# Fitting a nanobody to an EfeO-type cupredoxin-like domain

The surface our binder covers is a stretch of beta sheet and its neighbouring loops on a bacterial EfeO-type cupredoxin-like domain-containing protein. It mixes oily methionines, small residues and charges of both signs. The binder is a nanobody of 122 residues, whose variable loops are called CDR1, CDR2 and CDR3.

Target sequence: MFNAIFVGMILSVAHAAPGPTTTETRHRVDLFATERGFEPDRIDVRRGEPIRLVVTRTTDKTCATAIVIKDLGIKRALPLNRPVVIDFTPTKTGELTYSCGMKMIGGVLLVQ

Starting nanobody: QVQLQESGGGLVQAGGSLRLSCTTSGFTFSKFALSWFRQAPGEEREFVGAISADDDETYYADSVKGRFTISRDNAKNTFYLQMNSLKTEDTAVYYCAARYFSDYGGKLYDYWGQGTQVTVSS

Computed backbone of the complex, before any changes:
Amino acid sequence: MFNAIFVGMILSVAHAAPGPTTTETRHRVDLFATERGFEPDRIDVRRGEPIRLVVTRTTDKTCATAIVIKDLGIKRALPLNRPVVIDFTPTKTGELTYSCGMKMIGGVLLVQ
Amino acid sequence: QVQLQESGGGLVQAGGSLRLSCTTSGFTFSKFALSWFRQAPGEEREFVGAISADDDETYYADSVKGRFTISRDNAKNTFYLQMNSLKTEDTAVYYCAARYFSDYGGKLYDYWGQGTQVTVSS
Repeated sequence: MFNAIFVGMILSVAHAAPGPTTTETRHRVDLFATERGFEPDRIDVRRGEPIRLVVTRTTDKTCATAIVIKDLGIKRALPLNRPVVIDFTPTKTGELTYSCGMKMIGGVLLVQ
Repeated sequence: QVQLQESGGGLVQAGGSLRLSCTTSGFTFSKFALSWFRQAPGEEREFVGAISADDDETYYADSVKGRFTISRDNAKNTFYLQMNSLKTEDTAVYYCAARYFSDYGGKLYDYWGQGTQVTVSS
């Protein structure tokens, strides 16, 4: 008959278990290519922050069959309803633009 | 001011053809993706196709591929939508647009015409 007090220590032993936080520490950002363009069209991140950008095209009625992030040298195809992962860490403050290949739609990733 | 003006709309029988024109003025045409959109009654405006500024690559919505062709004539500041094998579901107001998403500041330059009606009868 112990122990409300030792429940805390048993929970403390549980903190030695591998947690879900032992994986990637990237800040996940979800981005969608829709009939209206890229949503969101503004993403705020911090310099030095590891980012996981997850891009999904949700419509066949857009020019955004690819995403381009020119300042990172990135061009990725966006298959319909299939997430595309782009991992990066911004190294400079300022604006990074993302757009479709034709520059008809886009958004700004602001690095602060 | 940038101006875009559509022309060439009208009534056509299914299986027929039309050519739409979009004349542009007031800006450097060559920086812009030139595009066509359409809107049927009770529907949202949808992308039809575009021609790139740099290399004249063309892109089409799946519903019009093989039937519609975009071209341009820079000397006339005009670009075209050639519509062949028209279907009743192609009935809509067609808009031309000039769009440019700038790498500087992430600004969208987005100019639209006023629309031209295309009606395809069975």

Numbering runs sequentially along each chain rather than following an antibody scheme. On the target, the site includes loop residues D41, D60 to C63 and M102 to I105, strand residues E95, T97 and V108, and K70 in a helix. Below, residues belong to the nanobody unless marked as the target's.

All structures, and every verdict on whether binding rises, falls or holds, are computed rather than measured. Each candidate is compared with the parent sequence, meaning the best design so far. At the outset, the nanobody cannot be placed on the target with confidence.

## Candidate 1: S35V+G106A

Q: Does S35V+G106A undermine what the parent sequence offers against the target?

A: Yes, it is predicted to. Valine replaces a small polar side chain in CDR1, and alanine adds a methyl group in CDR3. Neither design has a reliable pose, so contacts cannot explain the loss.

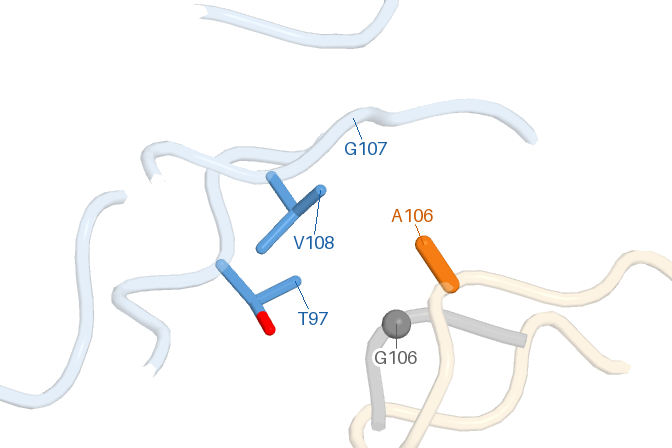
G106A, with the old side chain in gray, the new one in orange, and target T97, G107 and V108 in blue. Each close-up shows one of several predicted models, with close polar atoms joined by dashes; the discussion ignores those that don't recur across predictions.

## Candidate 2: Y100E+G105H

Q: Would swapping the parent sequence for Y100E+G105H improve our design?

A: No, the prediction is a setback. CDR3 trades an aromatic ring for an acid and a flexible glycine for histidine, and its placement stays uncertain.

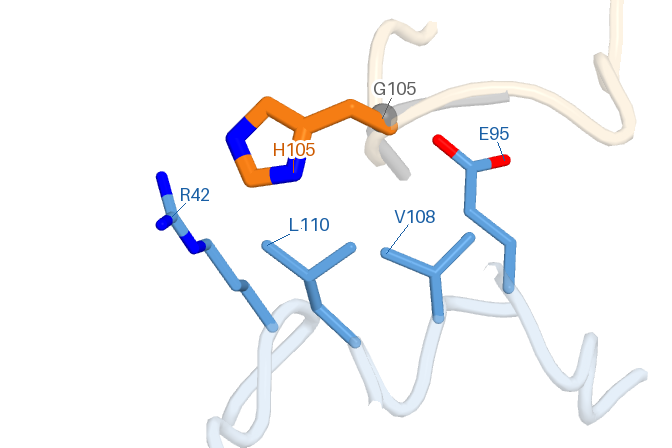
G105H near target R42, E95, V108 and L110, with the parent laid onto the new pose.

## Candidate 3: R99N+G105I

Q: Does R99N+G105I favour or disfavour binding?

A: It disfavours predicted binding. CDR3 loses a positive charge and gains a branched hydrophobic side chain, with no trustworthy interface to show which matters.

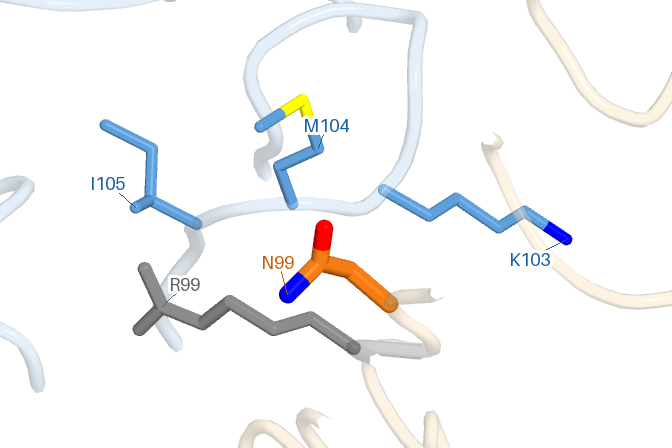
R99N beside target K103, M104 and I105.

## Candidate 4: R99L+Y100R+Y104D

Q: Does R99L+Y100R+Y104D undercut the parent sequence?

A: Yes, the computed result is worse. The arginine effectively shifts one place along CDR3 while both tyrosines disappear. No convincing pose emerges, and the mutations cannot be judged separately.

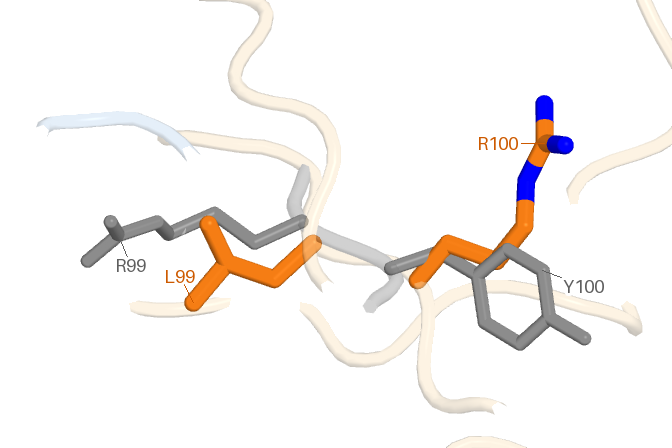
R99L and Y100R, with the parent laid onto the new pose and no target residue close enough to draw.

## Candidate 5: Y100E

Q: Would Y100E alone be an improvement on the parent sequence?

A: No, it is a modelled setback. The acid is a poorer choice than tyrosine at this CDR3 position even without G105H, though there are no dependable contacts to say why.

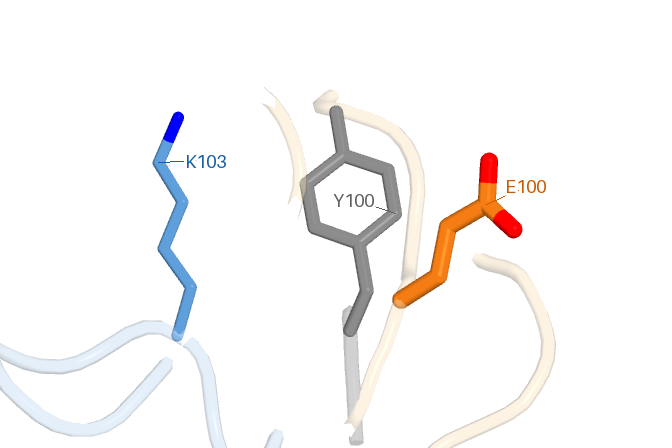
Y100E beside target K103.

## Candidate 6: R99Y+D110R

Q: Is binding favoured or disfavoured by R99Y+D110R?

A: It is predicted to be disfavoured. One end of CDR3 exchanges arginine for a ring and the other reverses its charge, leaving the pose unresolved.

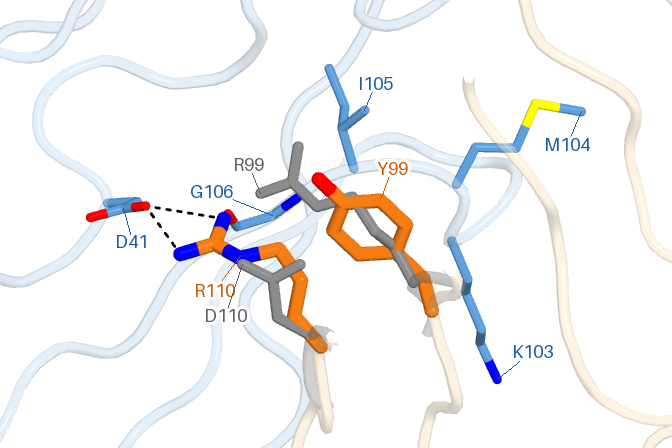
R99Y and D110R near target D41 and K103 to G106, with the parent laid onto the new pose.

## Candidate 7: R99E

Q: Does R99E weaken the parent sequence's prospects?

A: Yes, it is expected to. This isolated charge reversal suggests that an acid does not suit position 99, but the model is too uncertain to identify a cause.

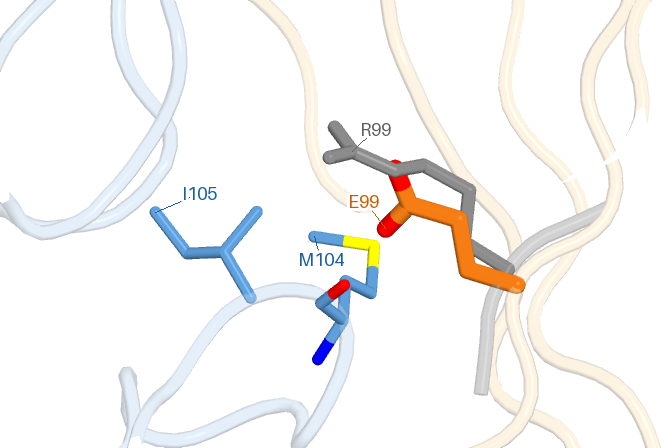
R99E near target M104 and I105, with the parent laid onto the new pose.

## Candidate 8: F101E

Q: Would trading the parent sequence for F101E move us forward?

A: No, the prediction is a step back. Phenylalanine offers a flat, oily face, whereas glutamate is costly to bury. CDR3 may need that ring, although no reliable pose confirms it here.

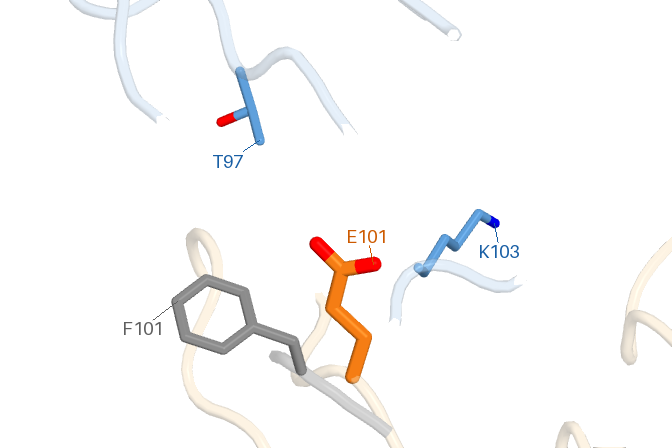
F101E near target T97 and K103, with the parent laid onto the new pose.

## Candidate 9: Y100L+D103Y

Q: Does Y100L+D103Y help or hinder binding?

A: It hinders modelled binding. CDR3 becomes more hydrophobic and loses an acid, yet still finds no definite position on the target.

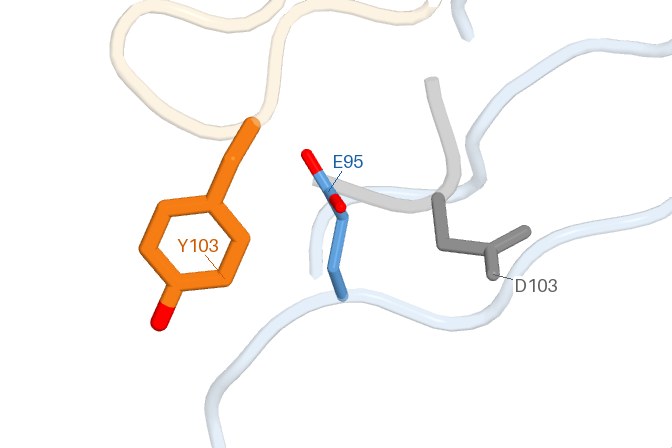
D103Y near target E95, with the parent laid onto the new pose.

## Candidate 10: R99V

Q: Does R99V undermine the parent sequence?

A: Yes, according to the prediction. A short, branched hydrophobic side chain does not settle the pose either. The starting nanobody remains the parent sequence.

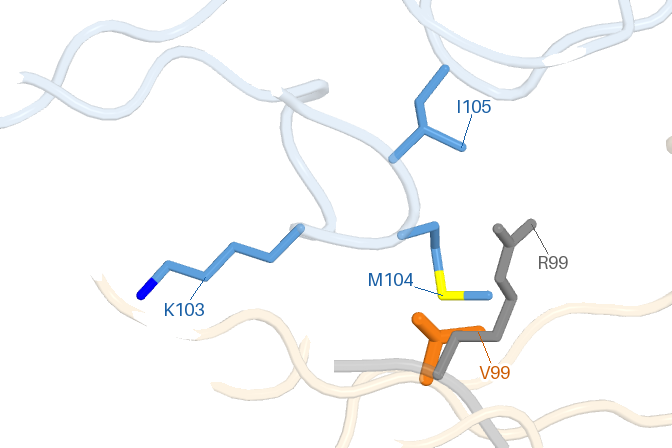
R99V beside target K103, M104 and I105.

## Candidate 11: R99K

Q: Would swapping the parent sequence for R99K improve our design?

A: Yes, it is a predicted improvement, and R99K is carried forward. The nanobody now adopts a credible pose, with K99 resting against target M104.

Lysine keeps the positive charge but replaces arginine's broad guanidinium group with a compact amine on a flexible hydrocarbon stem. Since glutamate and valine both fare worse than arginine, a reasonable inference is that this position suits length and positive charge together with a slim tip.

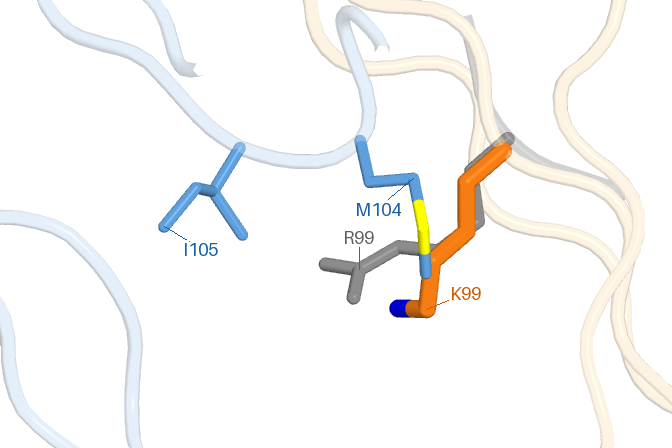
R99K beside target M104 and I105.

## Candidate 12: Y104D+L108K

Q: Does Y104D+L108K favour or disfavour binding?

A: It favours predicted binding, and both CDR3 mutations join the parent sequence. L108 only grazes target M104, whereas K108 forms a salt bridge, a pairing of opposite charges, with target D41. Framework residue F47 also settles against target M104.

Position 104 has no consistent target contact as either tyrosine or aspartate. The salt bridge is therefore a tempting explanation, but L108K is not tested alone.

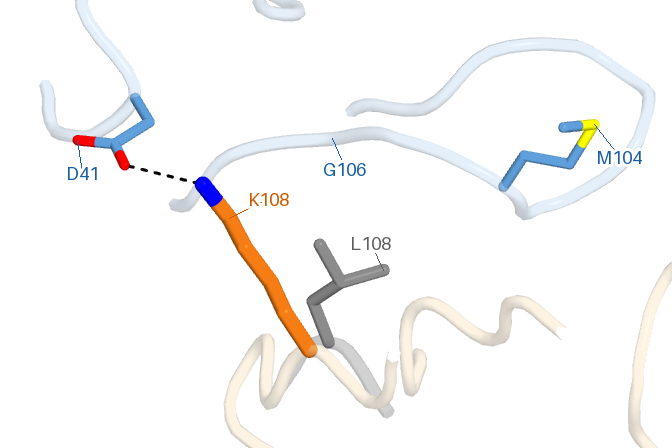
L108K with target D41, M104 and G106.

## Candidate 13: D55G+D103E

Q: Does D55G+D103E undermine what the parent sequence already does well?

A: No, it builds on it with a large predicted gain, and both mutations are kept. In CDR3, D103 forms salt bridges with target K70 and K103 and a hydrogen bond to target T97. The longer E103 lies against both lysines while keeping the bridge to target K70. Position 55 in CDR2 makes no lasting contact before or after.

The interface also shifts. Y59 now presses on target D60, and D62 gains a backbone hydrogen bond to that residue, while F37 and F47 lose their packing on target M104. Glutamate's reach, glycine's flexibility or both may let the nanobody sit better.

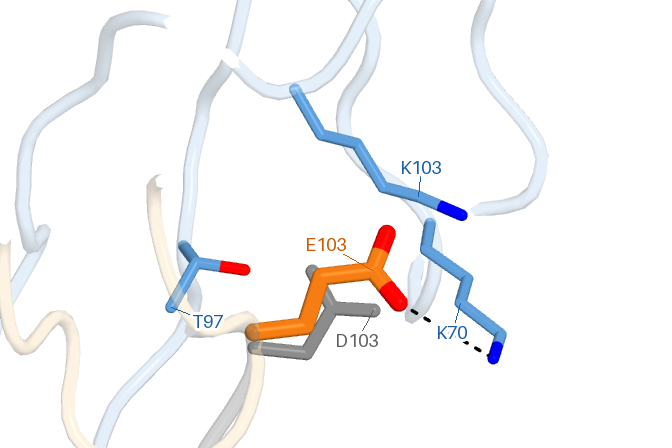
D103E with target K70, T97 and K103.

## Candidate 14: S35N+I51T+S52T

Q: Would replacing the parent sequence with S35N+I51T+S52T improve our hit?

A: No, it is a large computed setback, and the pose becomes unreliable. In the parent, S35 in CDR1 brushes target M104, while I51 and S52 in CDR2 brush target M102. Enlarging the serines may crowd these methionines, or losing isoleucine may disturb the support for CDR2.

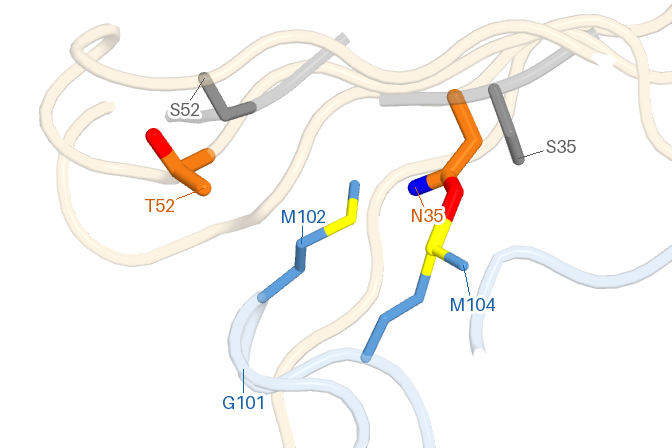
S52T and S35N with target G101, M102 and M104.

## Candidate 15: Y59F+Y100L+G106Y

Q: Does Y59F+Y100L+G106Y work for or against binding?

A: It is predicted to work strongly against it, so the parent sequence stays. Y59 in CDR2 hydrogen-bonds to the backbone of target D60 and lies against target D60, T62 and T65. F59 packs against target T62, C63 and T65 but lacks the hydroxyl for that bond. In the framework, D62 loses its hold on target D60, and E46 leaves target K61.

In CDR3, position 100 remains a marginal contact, while Y106 packs against target E95 and V108 where glycine only skims the sheet. The added packing apparently cannot offset the losses, though no mutation can be blamed alone.

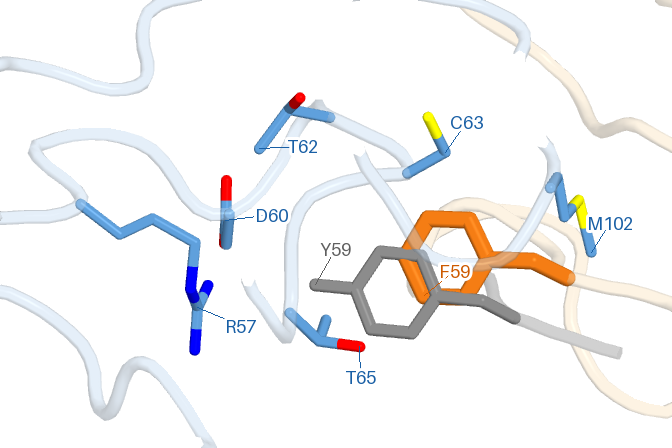
Y59F with target R57, D60, T62, C63, T65 and M102.

## Candidate 16: Y100R

Q: Does Y100R undermine the parent sequence's strengths?

A: Yes, the predicted loss is large, and the candidate is dropped. Y100 makes only glancing contact with target K103 and M104, yet with arginine the nanobody has no dependable pose. Repulsion from target K103 or a change in loop shape is possible, but such light contacts do not explain the size of the loss.

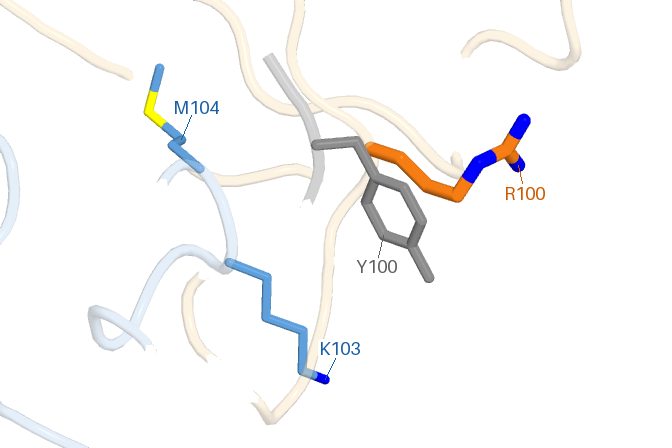
Y100R near target K103 and M104, with the variant laid onto the parent's pose.

## Candidate 17: Y100R+G105T+D110E

Q: Would swapping the parent sequence for Y100R+G105T+D110E improve our hit?

A: Yes, it is a modelled improvement, and all three CDR3 mutations are kept. R100 grazes target K103 and M104 as tyrosine does. T105 keeps a faint contact with target E95 but not target V108, and neither acid at position 110 engages the target steadily.

Nearby charges change partners, however. The salt bridge from E103 moves from target K70 to target K103, and D104 now pairs with target K70. Since Y100R alone fares so poorly, G105T, D110E or both presumably alter the loop in a way that accommodates it.

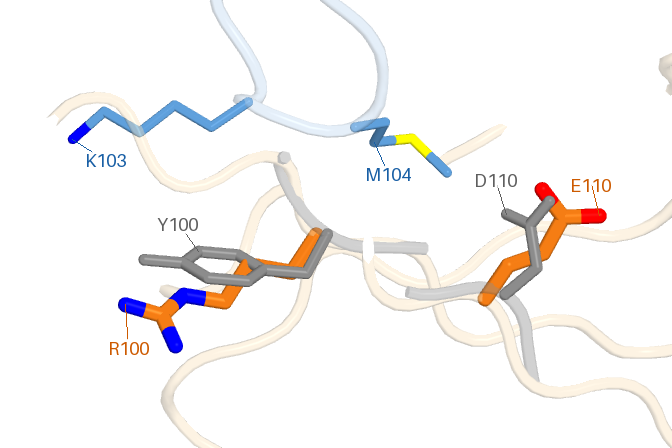
Y100R and D110E with target K103 and M104.

## The resulting design

Candidate 17 is the best overall. It carries D55G+R99K+Y100R+D103E+Y104D+G105T+L108K+D110E, has a confidently modelled interface, and is predicted to be far better than the starting nanobody.

Final sequence: QVQLQESGGGLVQAGGSLRLSCTTSGFTFSKFALSWFRQAPGEEREFVGAISADGDETYYADSVKGRFTISRDNAKNTFYLQMNSLKTEDTAVYYCAAKRFSEDTGKKYEYWGQGTQVTVSS

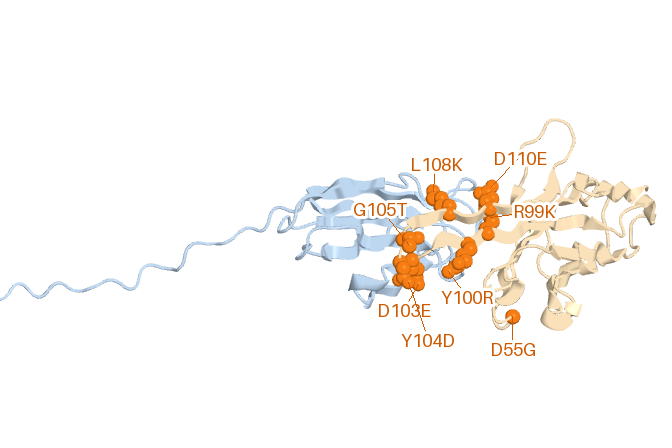
The whole final complex, with the target in pale blue, the nanobody in pale orange, and side chains that differ from the start as orange spheres.

## What this target wants from a binder

The predictions favour small or slender side chains around the target's methionines. A33, A50 and K99 pack around target M104, while A50 and E57 meet target M102. Lysine is the best residue tried at position 99. Nearby, aromatic F101 covers target T97, S99 and I105 to G107, and its backbone hydrogen-bonds to that of target K103.

Around this core, the models favour complementary charges: glutamate at 103 for target K103, aspartate at 104 for target K70, and lysine at 108 for target D41. At the loop running from target D60 to T65, they favour tyrosine at 59, which offers both a ring and a hydroxyl, supported by framework residues E46, F47 and D62.

The predictions argue against acids at 99, 100 or 101, valine at 99, and arginine at 100 without its accompanying mutations. More tentatively, because the evidence comes from combined mutations, they favour keeping S35, I51 and S52 beside the methionines and leaving the hydroxyl of Y59 in place.